# A minibinder for D,D-heptose 1,7-bisphosphate phosphatase

A histidine on one of the target's helices lies in the middle of this site, with glutamines beside it and proline-bearing loops on either side. The target is D,D-heptose 1,7-bisphosphate phosphatase from Eubacteriales, possibly a single domain of it, and the binder has 77 residues. No affinity measurements back what follows: structures and outcomes alike are computed predictions.

Target sequence: MKAAFLDRDGTIIRDYPDALWASVSYPEFLPGAIDALKLLRRKGYHIIVVTNQYLIGEGLLSFEQYSAFSRRFEQALRLQGLAVPDIFYCPHARGAGCACCKPAPGLIHQALQMYPQIALSASIVVGDSTGDEGLAAAFSLDFYGIGFTPSRGRPVASLWEAAQLAP

Starting binder: MSREERAERVYERFLAELREVFEEEGLDEEDFKAIAEYYKSMLDYRSYPFESRELEPEEYRRFVRRFIADFLRLRRR

Structure prediction before any mutation:
């Protein structure tokens, strides 16, 4: 089994400033993101979302607000004909020292506990931040950086470009 | 069972396996404590995916050994 570990915000859906997230009711898919998810699945990747949700621990977003938005994200994917991906998230405030805030490895460890058959050597990470780059580096995964030139990995303009380049 | 009770059970299972690996591989108590606390930090919030299937004992042992190896490797950075 090979996996595509995908960031959510800025990768699959539009990101927002921290202060605005509590008022965002529905996901807005980025251009080409749905097609990218379909292409990755056709290439045999198991889609896994790995996302830092530090607004929860910092008190700017409740667990209930996060959960409601996440359910709408899942429903929006279903309406596009996509199976709902596994979603692993870190709810901790920045600087909490937790195991799961990217680039810390815990979200991939949670995925490996669920799917011990994942071959990390055949897996990829896609994201728009150095946290995603660091997570990929922790496991020597191929990395595609959206909107920046990573120290290790390939720069891409979008998840769609990453999906086209993935083996 | 509540998510808090599930977290306690998951942590207890991890600690039991960690102790066995500690005894087999000669991990020191400082590493044992650090690994246990690091693992626990993912279980303190309701984000942990308790709904996934439970691993068979041999699969779980491999997961725990991988977790330990990754922790030890990454702390050197």
């Amino acid at each position: 089994m090979k996996a595509a570990f995908l960031d959510r915000d800025g990768t699959i859906i539009r990101d927002y400033p921290d202060a605005l997230w509590a008022s965002v009711s529905y996901p807005e898919f980025l251009p080409g993101a749905i097609d990218a998810l379909k292409l990755l699945r056709r290439k045999g990747y198991h889609i896994i979302v790995v996302t830092n949700q530090y607004l929860i621990g910092e008190g700017l977003l409740s667990f209930e607000q996060y959960s409601a938005f996440s359910r709408r994200f899942e429903q929006a994917l279903r309406l596009q004909g996509l199976a709902v991906p596994d979603i692993f998230y870190c709810p901790h405030a920045r600087g909490a020292g937790c195991a799961c805030c990217k680039p810390a490895p815990g979200l991939i460890h949670q995925a490996l506990q669920m799917y011990p058959q994942i071959a990390l050597s055949a897996s990829i990470v896609v994201g728009d931040s150095t946290g995603d780059e660091g997570l990929a580096a922790a496991f020597s995964l191929d990395f595609y950086g959206i909107g920046f030139t990573p120290s290790r990995g390939r720069p891409v303009a979008s998840l769609w470009e990453a999906a086209q380049l993935a083996p | 069972m509540s998510r808090e009770e599930r977290a306690e059970r998951v942590y207890e299972r991890f600690l039991a396996e960690l102790r066995e690996v500690f005894e087999e591989e000669g991990l020191d108590e400082e590493d044992f404590k650090a690994i246990a606390e690091y693992y626990k930090s993912m279980l303190d919030y309701r984000s942990y995916p308790f709904e996934s299937r439970e691993l068979e004992p041999e699969e779980y042992r491999r997961f725990v050994r991988r977790f330990i190896a990754d922790f030890l490797r990454l702390r050197r950075r």

Binder helices 2 and 3 flank that histidine, the target's H109, while the loop between them reaches the target's F88, Y89 and M114. Every change is made in the binder. Each variant is built on and compared with the baseline, the best design so far.

## The connecting loop and the binder's C-terminal end

Q: Binder S47 rests on the target's Y89 and P91, Y48 lies against Q110 and hydrogen-bonds to Q113, and L55 touches Q113 and P116. Are S47A, Y48Q and L55S together predicted to be enhancing, neutral or detrimental?

A: Strongly detrimental, so the baseline stays. A47 keeps only Y89, while Q48 and S55 merely graze the target. Shrinking three loop side chains probably gives up too much buried surface, though their shares cannot be separated.

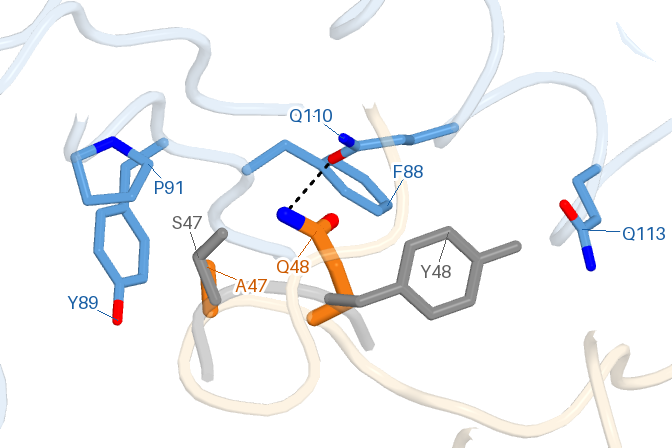
Y48Q and S47A near target F88, Y89, P91, Q110 and Q113, with old side chains gray, new ones orange and target residues blue. These views use one predicted model apiece and draw its polar contacts as dashes; some don't hold up in repeat predictions, and the text doesn't count them.

Q: Binder R73, on helix 3, hydrogen-bonds to the backbone of target A138. How would you characterise the predicted effect of R73A on binding?

A: Very unfavourable. Alanine makes no lasting contact, and binder F63 also leaves target H109. Arginine's long reach and hydrogen-bond donors apparently help secure this end of the helix.

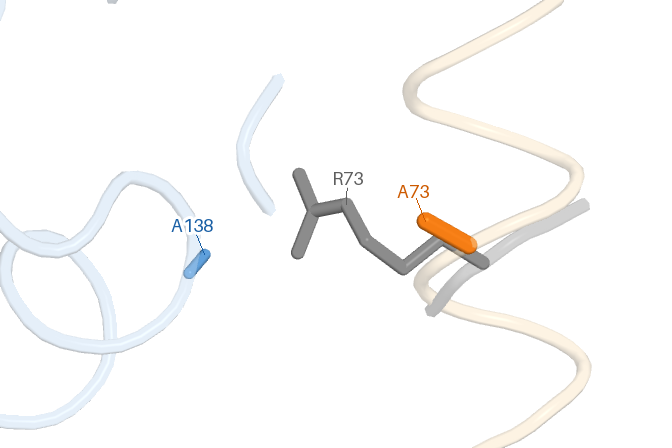
R73A beside target A138.

Q: Its neighbour L74 sits against target P105 and A138. Which direction does predicted binding move with L74D?

A: Sharply downward. No reliable bound arrangement emerges. A carboxylate between a proline and an alanine would likely shed water without finding a partner for its charge.

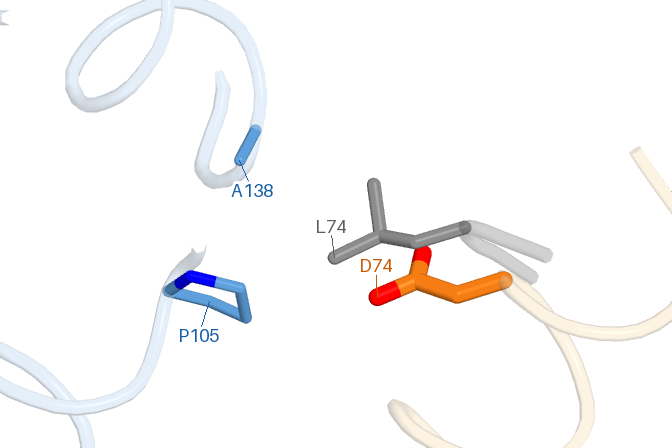
L74D beside target P105 and A138.

Q: The binder's last residue, R77, only brushes target A137. Does predicted binding survive R77Q intact?

A: Yes, and it improves, so Q77 joins the baseline. The glutamine has no persistent contact in this model, which leaves the gain unexplained. Removing a charge from an arginine-rich tail may help.

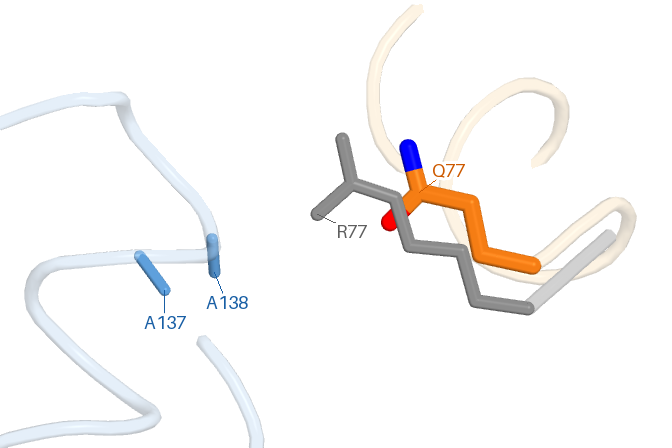
R77Q near target A137 and A138.

## Aromatic residues around the target's A99 and P105

Q: Binder Y38, on helix 2, covers target A99 and P105. D70 hydrogen-bonds to H109, and L74 meets P105 and A138. Classify the predicted effect of Y38F, D70S and L74Y on affinity: enhancing, neutral or detrimental?

A: Enhancing, and all three are carried forward. F38 keeps the same partners, S70 retains the H109 bond and adds F139, and Y74 spreads over P103, A104 and P105. Binder Y45 also settles against target H92 and A99, although Y39 and S41 each lose a hydrogen bond. Aromatic rings suit proline surfaces, which may contribute, but the credit belongs to the set.

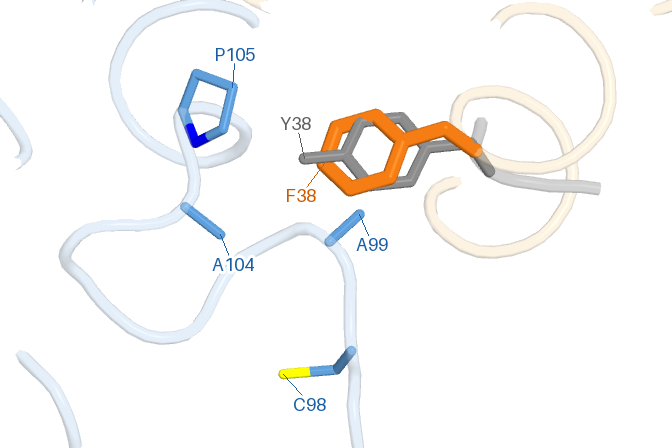
Y38F among target C98, A99, A104 and P105.

Q: Binder F38 covers A99 and P105, and Y48 touches Q110. Y45 lies against H92, C98, A99 and C100, with a hydrogen bond to the A99 backbone. What is the expected effect of F38W, Y45T and Y48N on binding?

A: Highly unfavourable. The model cannot place the binder with confidence. Losing two loop rings could be responsible, as could crowding by tryptophan.

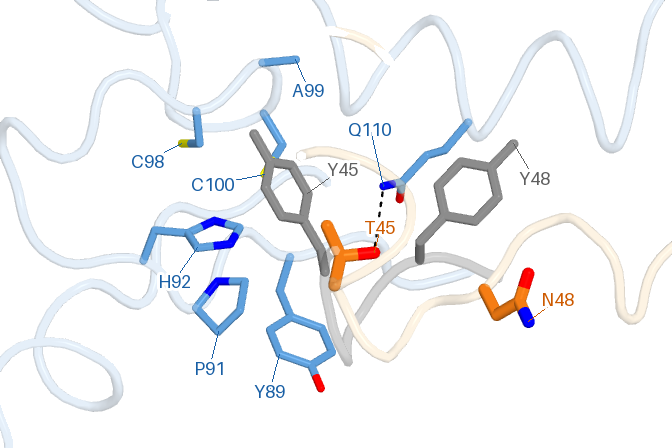
Y45T and Y48N near target Y89, P91, H92, C98, A99, C100 and Q110.

Q: Which way does predicted binding go with Y45S alone, at the binder position that meets target H92 and C98 through C100?

A: Far downward. The binder adopts a different pose, with S45 glancing off the target's R71 and E74. Serine is polar but tiny, so the tyrosine's size and reach seem to help position this baseline.

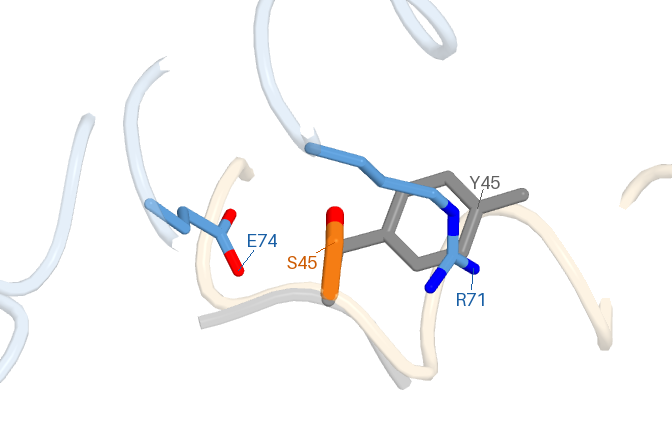
Y45S near target R71 and E74, with the old binder overlaid on the new pose.

## The target's P116 and the opposite end of helix 3

Q: In the current baseline, binder L55 leans on target P116. Is binding expected to come through L55D intact?

A: No, it weakens greatly. Aspartate holds no stable contact. A short, charged side chain is presumably a poor cover for the nonpolar proline ring.

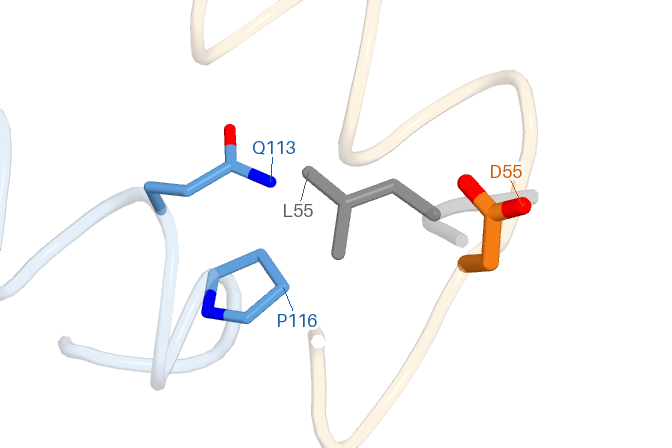
L55D near target Q113 and P116.

Q: At the same P116 contact, is L55F predicted to be enhancing, neutral or detrimental?

A: Roughly neutral, and the baseline keeps leucine. F55 reaches both Q113 and P116, and binder R53 also closes on P116. The position appears to need nonpolar bulk, with no clear reward for exceeding leucine.

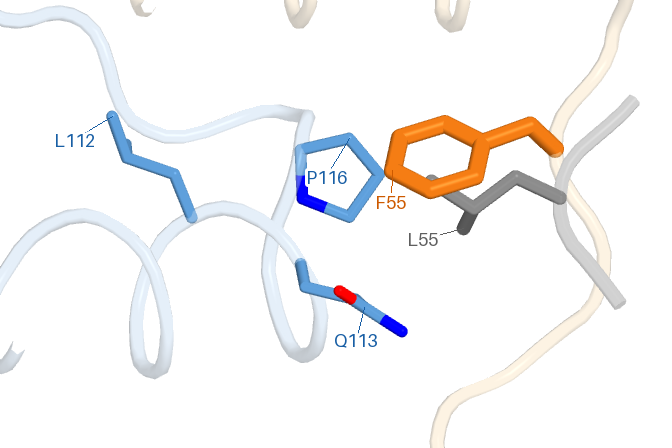
L55F beside target L112, Q113 and P116.

Q: Binder R53 skims target P116. R73 now hydrogen-bonds to S140 as well as the A138 backbone, and Q77 to the G134 backbone. Characterise the predicted effect of R53H, R73E and Q77E on binding.

A: Severely unfavourable, with no dependable pose. Glutamates cannot donate hydrogen bonds to backbone carbonyls as arginine and glutamine can. That is a plausible cause, though H53 may contribute.

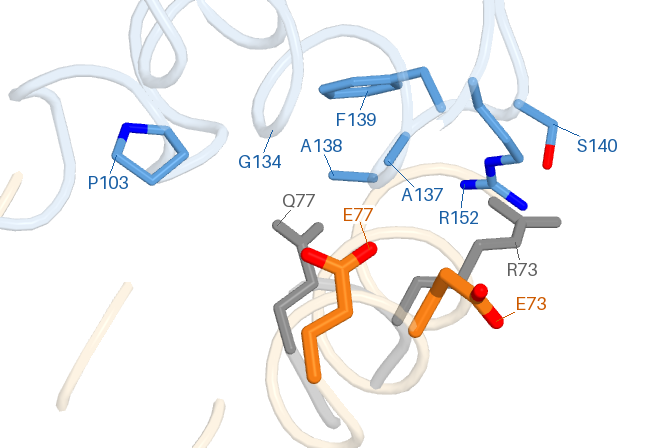
Q77E and R73E, overlaid on the earlier design's pose, near target P103, G134, A137, A138, F139, S140 and R152.

Q: Binder E59, early in helix 3, also touches target P116. Which direction does predicted binding take with E59P?

A: Downward. P59 still meets P116, while distant binder Q77 stops resting against G134. The helix may shift, but the local contacts offer no clear explanation.

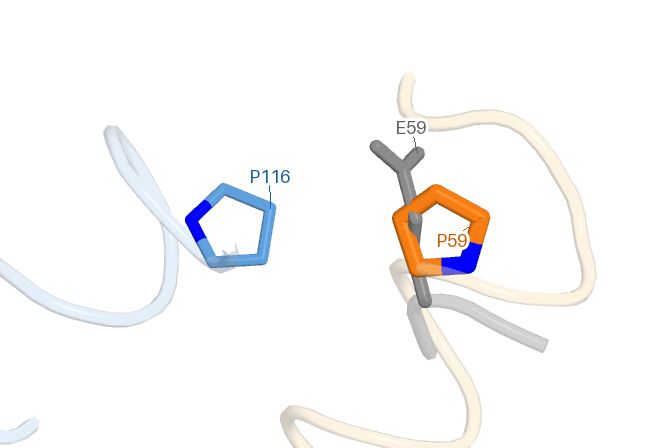
E59P beside target P116.

Q: Does predicted binding survive E59L, another replacement for that glutamate against P116?

A: No, it weakens a great deal. The P116 contact again remains, and Q77 again loses its packing against G134. Since leucine suits helices, proline's backbone constraints cannot explain both results. The glutamate's charge or polarity may be what matters.

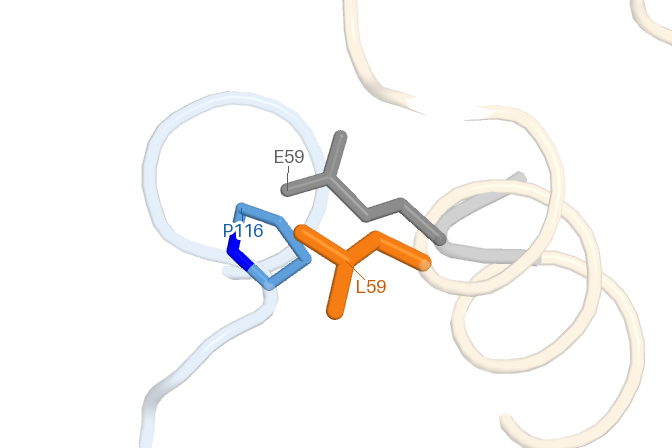
E59L beside target P116.

## Helix contacts and the loop between them

Q: Binder Y45 hydrogen-bonds to the A99 backbone, R53 skims P116, and S70 bonds to H109 while touching F139. Classify Y45F, R53Q and S70Q together for predicted affinity: enhancing, neutral or detrimental?

A: Heavily detrimental. No convincing complex forms in the model. Phenylalanine lacks tyrosine's hydroxyl, and glutamine may be too long for serine's place, but no single change is isolated.

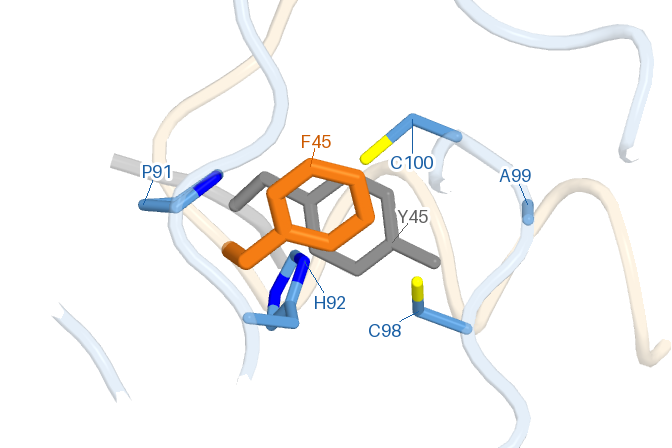
Y45F, overlaid on the earlier design's pose, near target P91, H92, C98, A99 and C100.

Q: Binder F38 covers A99 and P105, Y74 spans P103 through P105, and Q77 bonds to G134. How is binding expected to respond to F38Y, Y74L and Q77R, which restore their starting residues?

A: Very unfavourably. Y38 adds hydrogen bonds to target G106 and H109, and R77 bonds to the A137 backbone. However, L74 gives up P103 and A104 for A138, and binder Y45 loses H92 and A99. The new hydrogen bonds apparently do not repay the lost packing. This variant differs from the start only by D70S, so serine alone seems insufficient for the earlier gain.

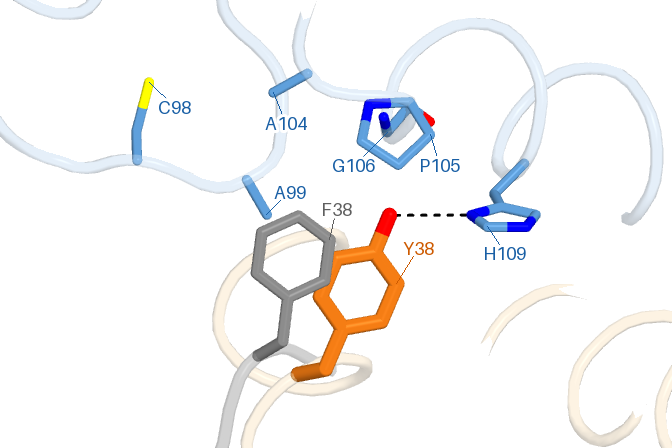
F38Y among target C98, A99, A104, P105, G106 and H109.

Q: Binder S47 rests on target Y89 and P91 and now hydrogen-bonds to the Y89 backbone. Where does predicted binding move with S47V?

A: Steeply downward. Valine keeps both neighbours but loses the bond, and binder Y45 pulls away from A99 and C100. The small hydroxyl side chain probably helps set the loop. The earlier S47A variant agrees, though it carried other changes.

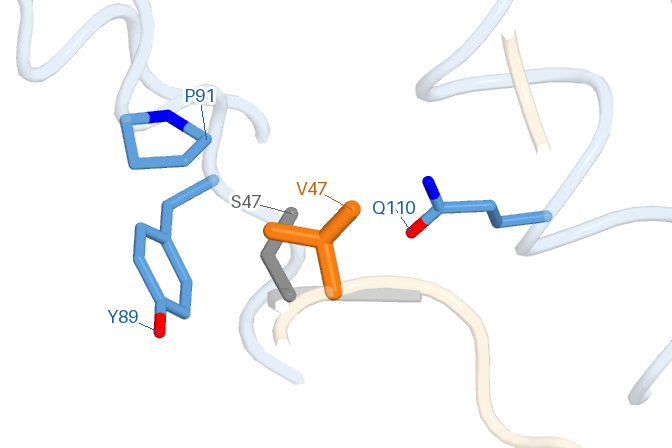
S47V near target Y89, P91 and Q110.

Q: Binder Q77 lies against target G134 and bonds to its backbone. Is binding predicted to remain intact with Q77W?

A: No, it weakens. Tryptophan touches P103, E133, G134 and A137 but forfeits the hydrogen bond. At this edge of the site, a neutral amide seems worth more than a broad ring.

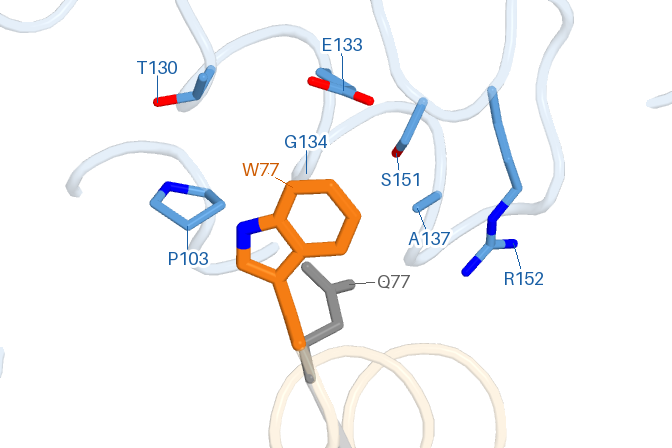
Q77W among target P103, T130, E133, G134, A137, S151 and R152.

Q: Binder F38 covers A99 and P105, R46 leans on the target's F63, and R73 bonds to A138 and S140. Would F38L, R46A and R73M be enhancing, neutral or detrimental to predicted affinity?

A: Strongly detrimental, leaving the binder's placement uncertain. Methionine, like alanine before it, cannot supply R73's hydrogen bonds. That fits the result, although the other two changes could also be costly.

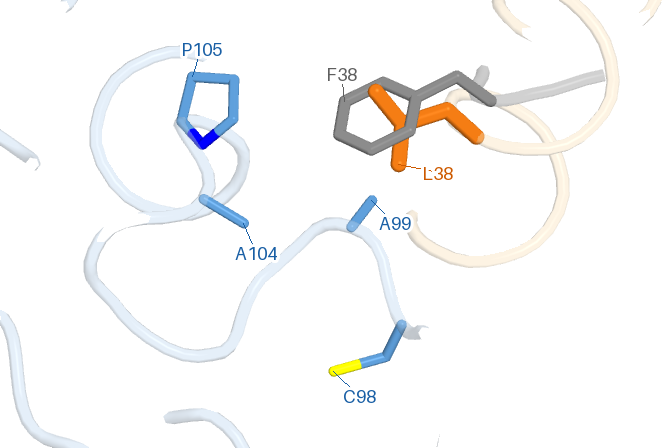
F38L near target C98, A99, A104 and P105.

Q: Binder S52, in the loop, has no regular contact with the target in this baseline. Characterise the predicted effect of S52P on binding.

A: Favourable: predicted binding improves, and P52 enters the baseline. The proline only grazes target Q113, but the loop rearranges. Binder F50 moves against Q110 and Q113, and Y39 regains its Q113 hydrogen bond. Y45 leaves H92 and A99, with Y48 now covering P91, H92 and C100. Proline probably acts by restricting the backbone to a useful shape.

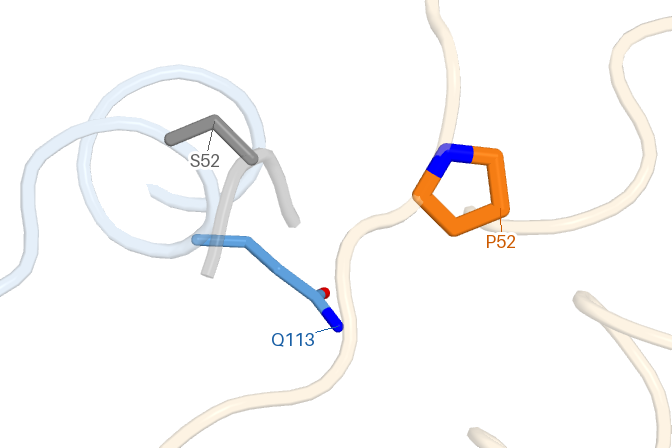
S52P near target Q113, with the old binder overlaid on the new pose.

## What the target asks of a binder

The best design carries Y38F, S52P, D70S, L74Y and R77Q. It is predicted to bind far better than the start, with a confidently modelled interface.

Final binder: MSREERAERVYERFLAELREVFEEEGLDEEDFKAIAEFYKSMLDYRSYPFEPRELEPEEYRRFVRRFIASFLRYRRQ

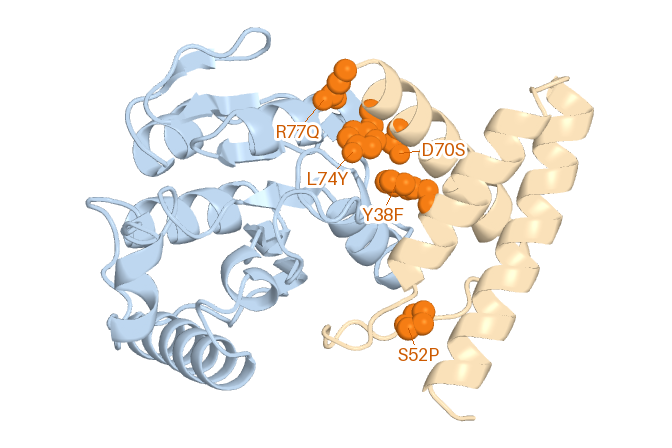
The whole final complex, with the target pale blue, the binder pale orange and side chains that differ from the start as orange spheres.

The predictions favour nonpolar cover for the target's prolines: binder F38 and Y74 around P105, and leucine or phenylalanine at 55 against P116. Near target H109, they favour a small hydrogen-bonding S70 amid binder M42 and F67. Support for F38, S70 and Y74 comes from combined changes. Helix 3 does best ending with hydrogen-bond donors, R73 for target A138 and S140 and a neutral Q77 for G134.

In the binder's loop, the predictions favour keeping the aromatics Y45, Y48 and F50, together with serine at 47 and proline at 52. The evidence for Y45 and S47 predates the loop's rearrangement, and F50 is supported only by its contacts.

They argue against aspartate at 55 or 74, shrinking Y45, removing R73's donors, and nonpolar replacements for S47, E59 or Q77. Extra contacts alone do not reliably raise predicted affinity on this target.